# Substitutions in a minibinder against a DUF45 protein

The covered surface of the target centred on an exposed β-strand edge, flanked by loops and helices bearing aromatic and charged side chains. The target was a DUF45 domain-containing protein from Desulfobotulus, possibly a single domain of it. All structures and binding changes here were predicted by computation, and none was observed experimentally.

Target sequence: MKLCEGTVFFSGEMLEVLDMALPVAEESVAGFYKMSTSGWGRLRYDVKTAKDLFDHEHAGHAYAQVLRYVGIPWQRSTQASVFTAYRICLQDGSILRCLRENRQISELPFLVYILVHELVHVVRFSRHLQLFEASSEVRMQEEKKVQEVTDRIASEIMVSGMDLVRSFFYDNGGSGLDVF

Starting binder sequence: FRVKDVEDDNDWVEEIIAEILKEFVKNNVKFNKVGDYSFYFIVTINDDDDDDDDEWIVIVEIWRSFFPDDEEEQ

Predicted structure:
Amino acid sequence: MKLCEGTVFFSGEMLEVLDMALPVAEESVAGFYKMSTSGWGRLRYDVKTAKDLFDHEHAGHAYAQVLRYVGIPWQRSTQASVFTAYRICLQDGSILRCLRENRQISELPFLVYILVHELVHVVRFSRHLQLFEASSEVRMQEEKKVQEVTDRIASEIMVSGMDLVRSFFYDNGGSGLDVF
Amino acid sequence: FRVKDVEDDNDWVEEIIAEILKEFVKNNVKFNKVGDYSFYFIVTINDDDDDDDDEWIVIVEIWRSFFPDDEEEQ
């Protein structure tokens, strides 16, 4: 038996599910915030899975995390601009473990829900409604808010099995209402 | 894996981000912690095609979702 150094990657089939999930999540979040196609296009983000993550982009027990990269040109007099980009870092191992342990949860609605959650964070960061450096209490309140928005968005997504995913996150500690 | 890389007007900016991150890994750039959820590093990007030497400060900020990581039991 080959040891996978504690990291499990999405299969090609799971990557195809991700390809289907991402547009659904994007359209749903853009619709919730009433963003035009051009407005959404100004959000600079990508989505990476575990095999494409740098070491600092891995997070043990999380399903995902959002990173913000801010690049500032140093000691150059050129007209290079500051850039800001977001990366949604999916944690394949945690996601796959959850799906294996909860066979009633379907892959597609699960990924859609996670992506909606992370994209809500990206929108809120881009609008300065949320700060990366915040006290534990502020972070908990922000996560509660994002979870509530995520659930509202997910309730309107017509993907089979979404109600079970919504219930899963409510019951199993994904809800900020129960933890704090 | 990125939904809009192929059709985005800002493809060269995304390429710069990718080169910065590649240089971060390649050069074993030292981290400089700023806070509990942020750090930065400085990287020089050399374009093999010319002598363009770009130095960048890259600030990385992390938001971990779906788990209260701040309460790891010790």

The 74-residue binder paired its second strand with target residues Ala64 to Trp74 and laid its helix against target Arg44, Phe54, Tyr69 and Phe83. Each step altered the template, meaning the best design so far, and was compared with it. Substitutions always refer to the binder.

## Step 1: p.Glu14Arg + p.Glu71Phe

Binder Glu14, in the helix, grazed target Arg44, while Glu71, in a loop, had no lasting contact. The pair was predicted to be neutral, and the template stayed. Neither new residue engaged the target steadily, which probably left little to gain or lose.

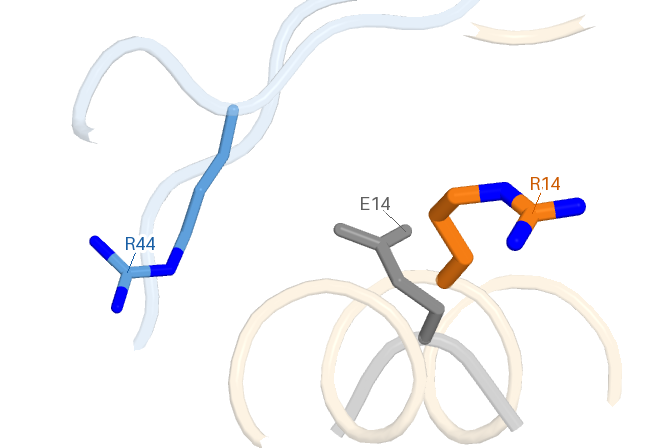
p.Glu14Arg beside target Arg44, with the old side chain in gray, the new one in orange and target residues in blue. These views use one predicted model apiece and draw its polar contacts as dashes; a bond that most other predictions lack is treated as absent in the text.

## Step 2: p.Glu61Gln

In the binder's second strand, Glu61 made a backbone hydrogen bond and a salt bridge with target Arg68, packing against it and Phe132. Predicted affinity hardly moved, so the template was kept. Glutamine preserved the backbone bond and packing, and its side-chain hydrogen bond to Arg68 may have stood in for the salt bridge.

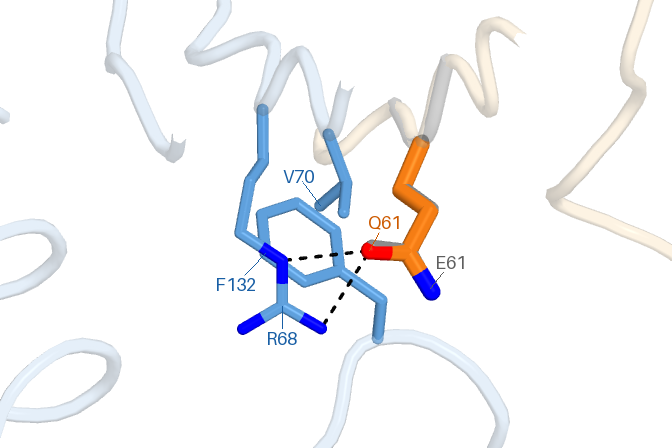
p.Glu61Gln with target Arg68, Val70 and Phe132.

## Step 3: p.Leu21Ile + p.Glu55Gln

The binder's helical Leu21 rested on target Phe54 and Tyr69, and its strand residue Glu55 packed and paired backbones with target Trp74. The variant scored level with the template and was set aside. Gln55 kept both interactions. Ile21 lost Tyr69, but binder Ile20 shifted there from target Phe83, perhaps compensating.

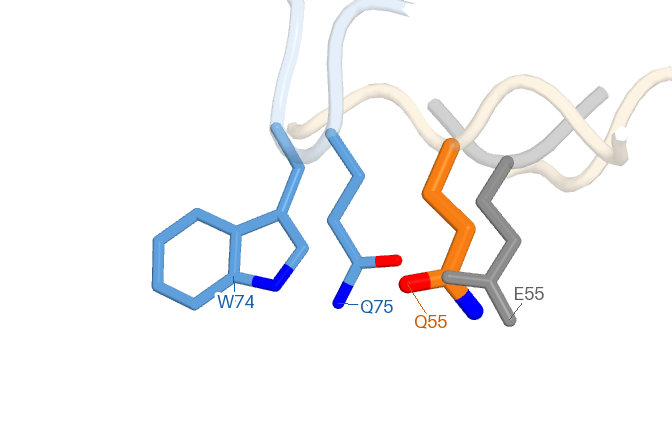
p.Glu55Gln with target Trp74 and Gln75.

## Step 4: p.Leu21Ile + p.Phe67Asp

The same change to binder Leu21, on target Phe54 and Tyr69, was combined with replacing Phe67, a loop residue lying against target His61. Predicted binding was essentially unchanged, and neither substitution was kept. Ile21 retained only Phe54, and Asp67 merely brushed His61, suggesting that the lost packing was dispensable.

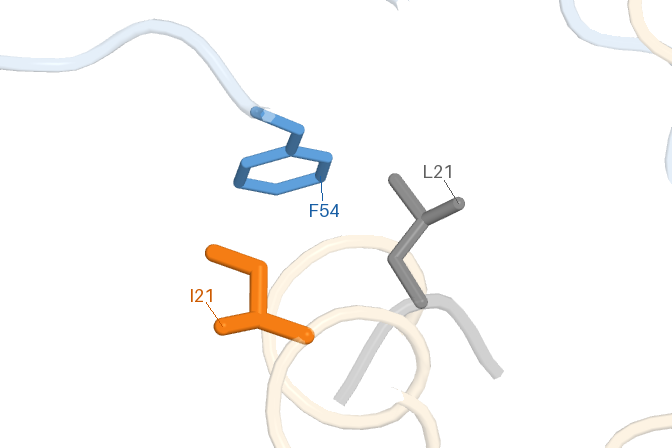
p.Leu21Ile near target Phe54, with the old binder laid onto the new pose.

## Step 5: p.Phe1Ile

Phe1, at the binder's N-terminus, packed against target Leu18, Asp19 and Leu22. The substitution was predicted to be neutral and was dropped. Isoleucine found no stable contact, and binder Ser38 lost a hydrogen bond to target Glu133. The terminal contacts apparently contributed little.

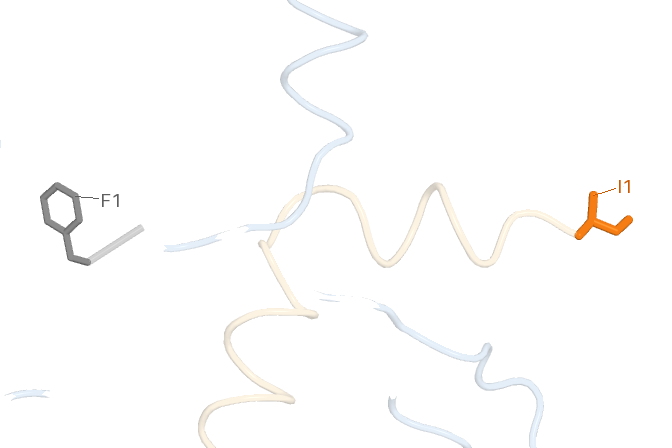
p.Phe1Ile, with the old binder laid onto the new pose and no target residue near enough to draw.

## Step 6: p.Glu61Asp + p.Ser65Asn

Binder Glu61 formed its salt bridge with target Arg68, while Ser65, further along the strand, hydrogen-bonded to the target's Ala64 backbone and to Glu118. This variant was expected to bind about as well as the template, which remained. Asp61 kept the bridge but lay near the like-charged target Glu133. Asn65 exchanged serine's bonds for one to the target's Leu177 backbone and packed on Glu143, Leu177 and Asp178. Gains and losses may have cancelled.

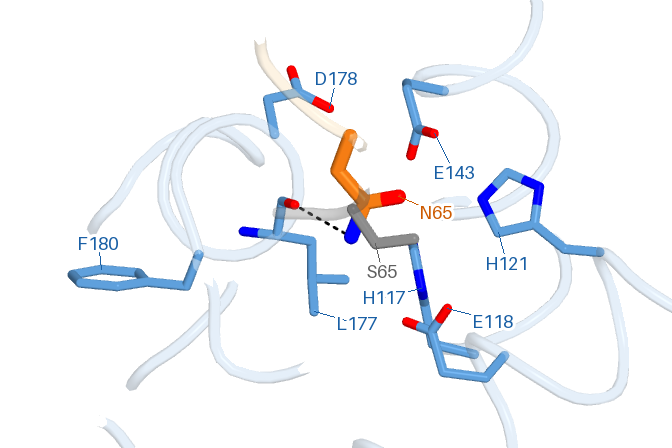
p.Ser65Asn among target His117, Glu118, His121, Glu143, Leu177 and Asp178.

## Step 7: p.Glu61Tyr

An aromatic ring replaced binder Glu61, which contacted target Arg68 and Phe132. Predicted affinity held steady, leaving the template in place. Tyrosine gave up the salt bridge, added packing on target Val70 and Glu133, and hydrogen-bonded to the latter. Every residue tried here kept the backbone bond to Arg68, which plausibly mattered more than charge.

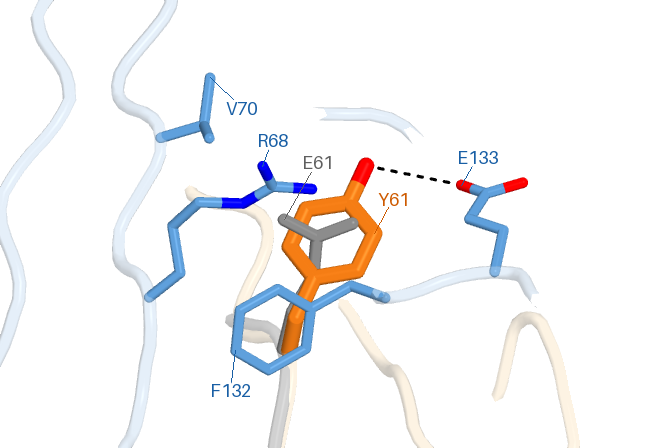
p.Glu61Tyr with target Arg68, Val70, Phe132 and Glu133.

## Step 8: p.Val3Phe + p.Phe66Ala

Binder Val3, in the N-terminal loop, touched target Leu22 and Glu26. Phe66, ending the second strand, sat among target Tyr63, Ile114, His117 and Phe169. Together the substitutions were predicted to be neutral, and they were not retained. Phe3 only skimmed target Val47, and Ala66 scarcely reached His61, Ala62 and Glu143. The contacts do not explain why losing so much packing cost so little.

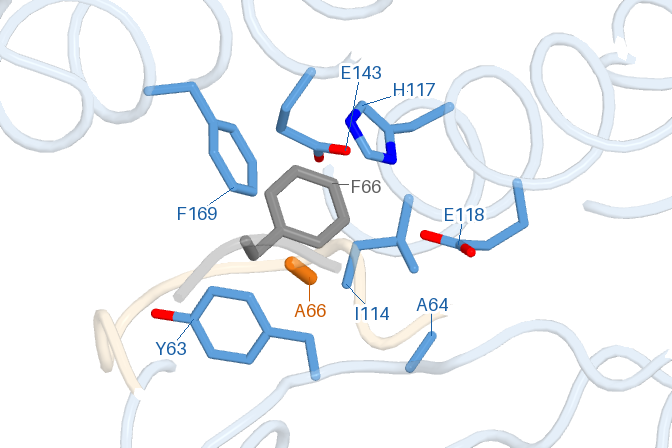
p.Phe66Ala with target Tyr63, Ile114, His117 and Phe169.

## Step 9: p.Glu14Phe

Glu14, on the binder's helix, made only glancing contact with target Arg44. With phenylalanine there, predicted binding was much stronger, and this design became the template. The ring packed against target Arg44, Tyr45, Asp46 and Ala85. Even charged residues offer nonpolar surface along their carbon atoms, and a flat hydrophobic ring probably covered this patch as neither glutamate nor arginine had.

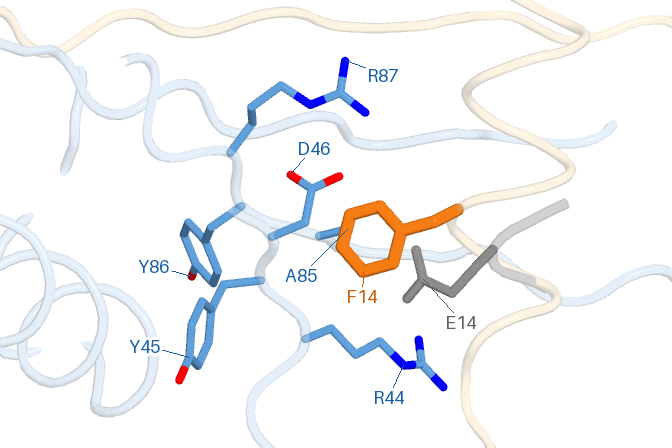
p.Glu14Phe with target Arg44, Tyr45, Asp46 and Ala85.

## Step 10: p.Trp56Phe

Trp56, in the binder's second strand, spanned target Gly71, Ile72, Pro73 and Phe83. Predicted affinity decreased sharply, and the substitution was rejected. Phenylalanine reached only Pro73 and Phe83, so tryptophan's larger double ring was probably needed to cover this surface.

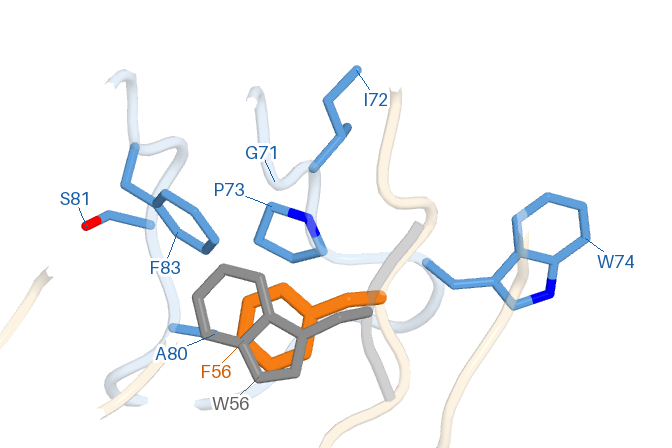
p.Trp56Phe with target Gly71, Ile72, Pro73 and Phe83.

## Step 11: p.Asp52Gln + p.Val60Glu

Binder Asp52, in a loop, had no steady partner, whereas the strand residue Val60 packed on target Leu67 and Tyr69. The pair was predicted to be strongly deleterious and was discarded. The complex could not be modelled reliably, so its contacts were unknown. Placing a charge against a hydrophobic patch was a plausible cause, although neither substitution was tested alone.

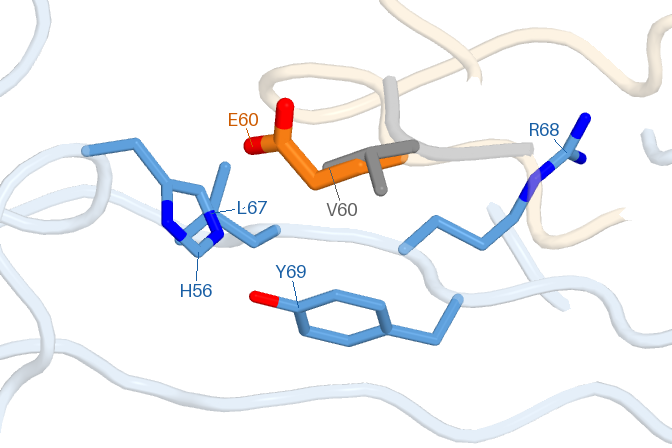
p.Val60Glu with target His56, Leu67, Arg68 and Tyr69.

## Step 12: p.Ile59Phe

Binder Ile59 joined the strand pairing through a backbone hydrogen bond with target Val70. The variant scored alongside the template and did not replace it. Phenylalanine kept that bond and added packing on target Ile72, evidently without much benefit.

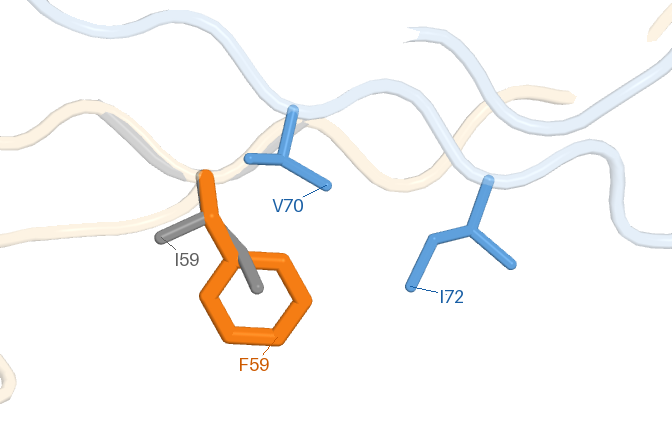
p.Ile59Phe with target Val70 and Ile72.

## Step 13: p.Glu7His + p.Phe14Tyr

The binder's loop residue Glu7 had no regular contact, and Phe14 covered target Arg44, Tyr45, Asp46 and Ala85. The variant was expected to be a far weaker binder, so the template stood. His7 packed on Arg44, while Tyr14 lost steady contact altogether. Tyrosine's hydroxyl may have fitted poorly, or histidine may have competed for Arg44; this step could not separate the two.

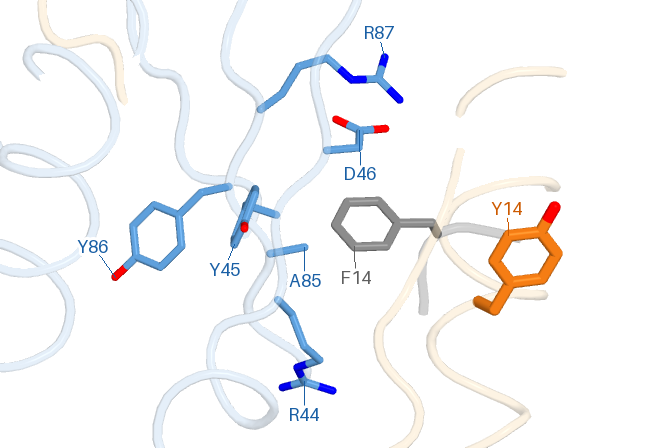
p.Phe14Tyr with target Arg44, Tyr45, Asp46 and Ala85.

## Step 14: p.Ile62Val + p.Phe66Tyr

In the binder's strand, Ile62 packed on target Leu67 and hydrogen-bonded through its backbone to Arg139. Phe66 contacted target Tyr63, Tyr113, Ile114, His117 and Phe169. Predicted affinity increased, and both substitutions entered the template. Val62 kept only Leu67, while Tyr66 moved to target His61, Ala62 and Val179. Binder Leu21 gained target His56, and binder Tyr37 and Ser38 gained contacts with target Glu133. A broader reseating may explain the improvement, which neither substitution could claim alone.

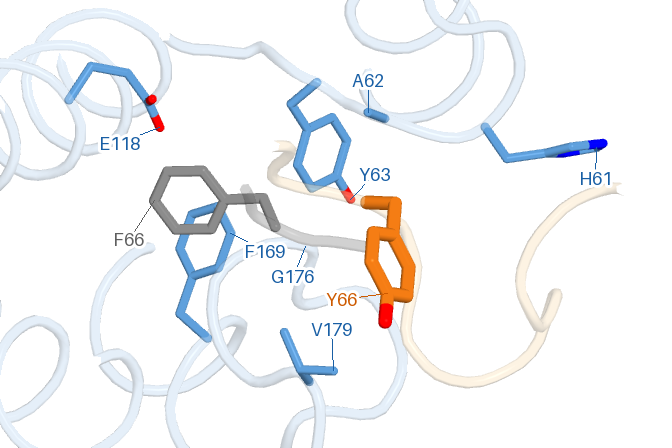
p.Phe66Tyr with target His61, Ala62, Tyr63, Phe169 and Val179.

## Step 15: p.Glu55Lys

Binder Glu55 packed against target Trp74 and paired with its backbone. Reversing the charge was predicted to be neutral, and the template was unchanged. Lysine preserved both interactions, as glutamine had, suggesting that charge mattered little here.

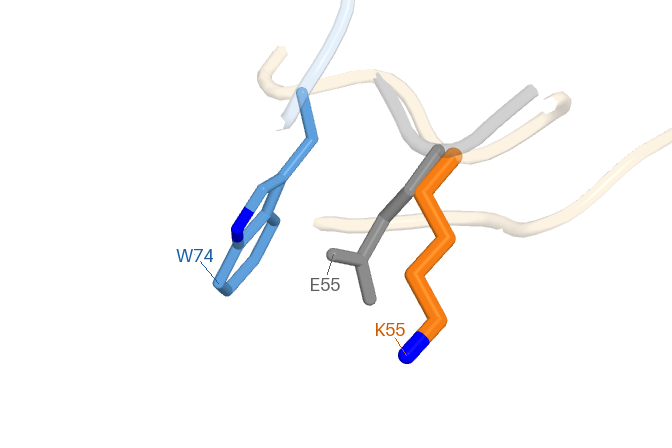
p.Glu55Lys beside target Trp74.

## The resulting design

The best design carried p.Glu14Phe + p.Ile62Val + p.Phe66Tyr. Its interface was modelled confidently, and its predicted binding was far stronger than the starting binder's.

Final binder sequence: FRVKDVEDDNDWVFEIIAEILKEFVKNNVKFNKVGDYSFYFIVTINDDDDDDDDEWIVIVEVWRSYFPDDEEEQ

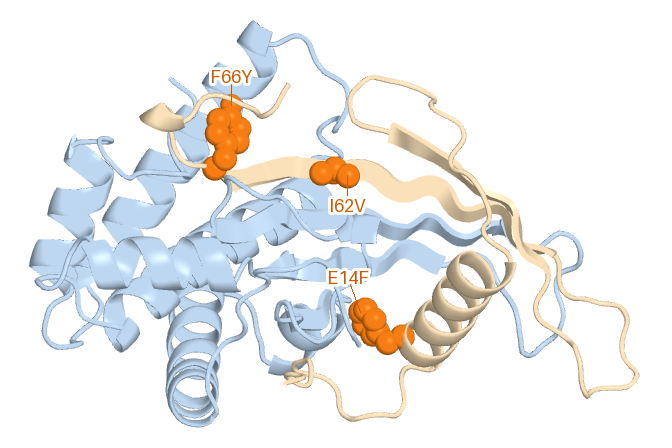
The final complex, with the target in pale blue, the binder in pale orange and side chains differing from the start as orange spheres.

## What the predictions favored

The predictions favored a binder strand paired along the target's exposed edge and supported by hydrophobic packing. They preferred phenylalanine at binder position 14, against target Arg44 to Asp46 and Ala85, and tryptophan at position 56, across target Gly71 to Pro73 and Phe83. Valine at 62 and tyrosine at 66 were favored as a pair. Binder Trp63 contacted target His121, Phe125 and Phe132 at both start and finish, but was never varied.

Binder positions 55, 59 and 61 tolerated different side chains while their backbone bonds held. The predictions argued against shrinking Trp56 and, less certainly because these substitutions came in pairs, against tyrosine at 14 or a charge in place of the nonpolar Val60, which faced target Leu67 and Tyr69.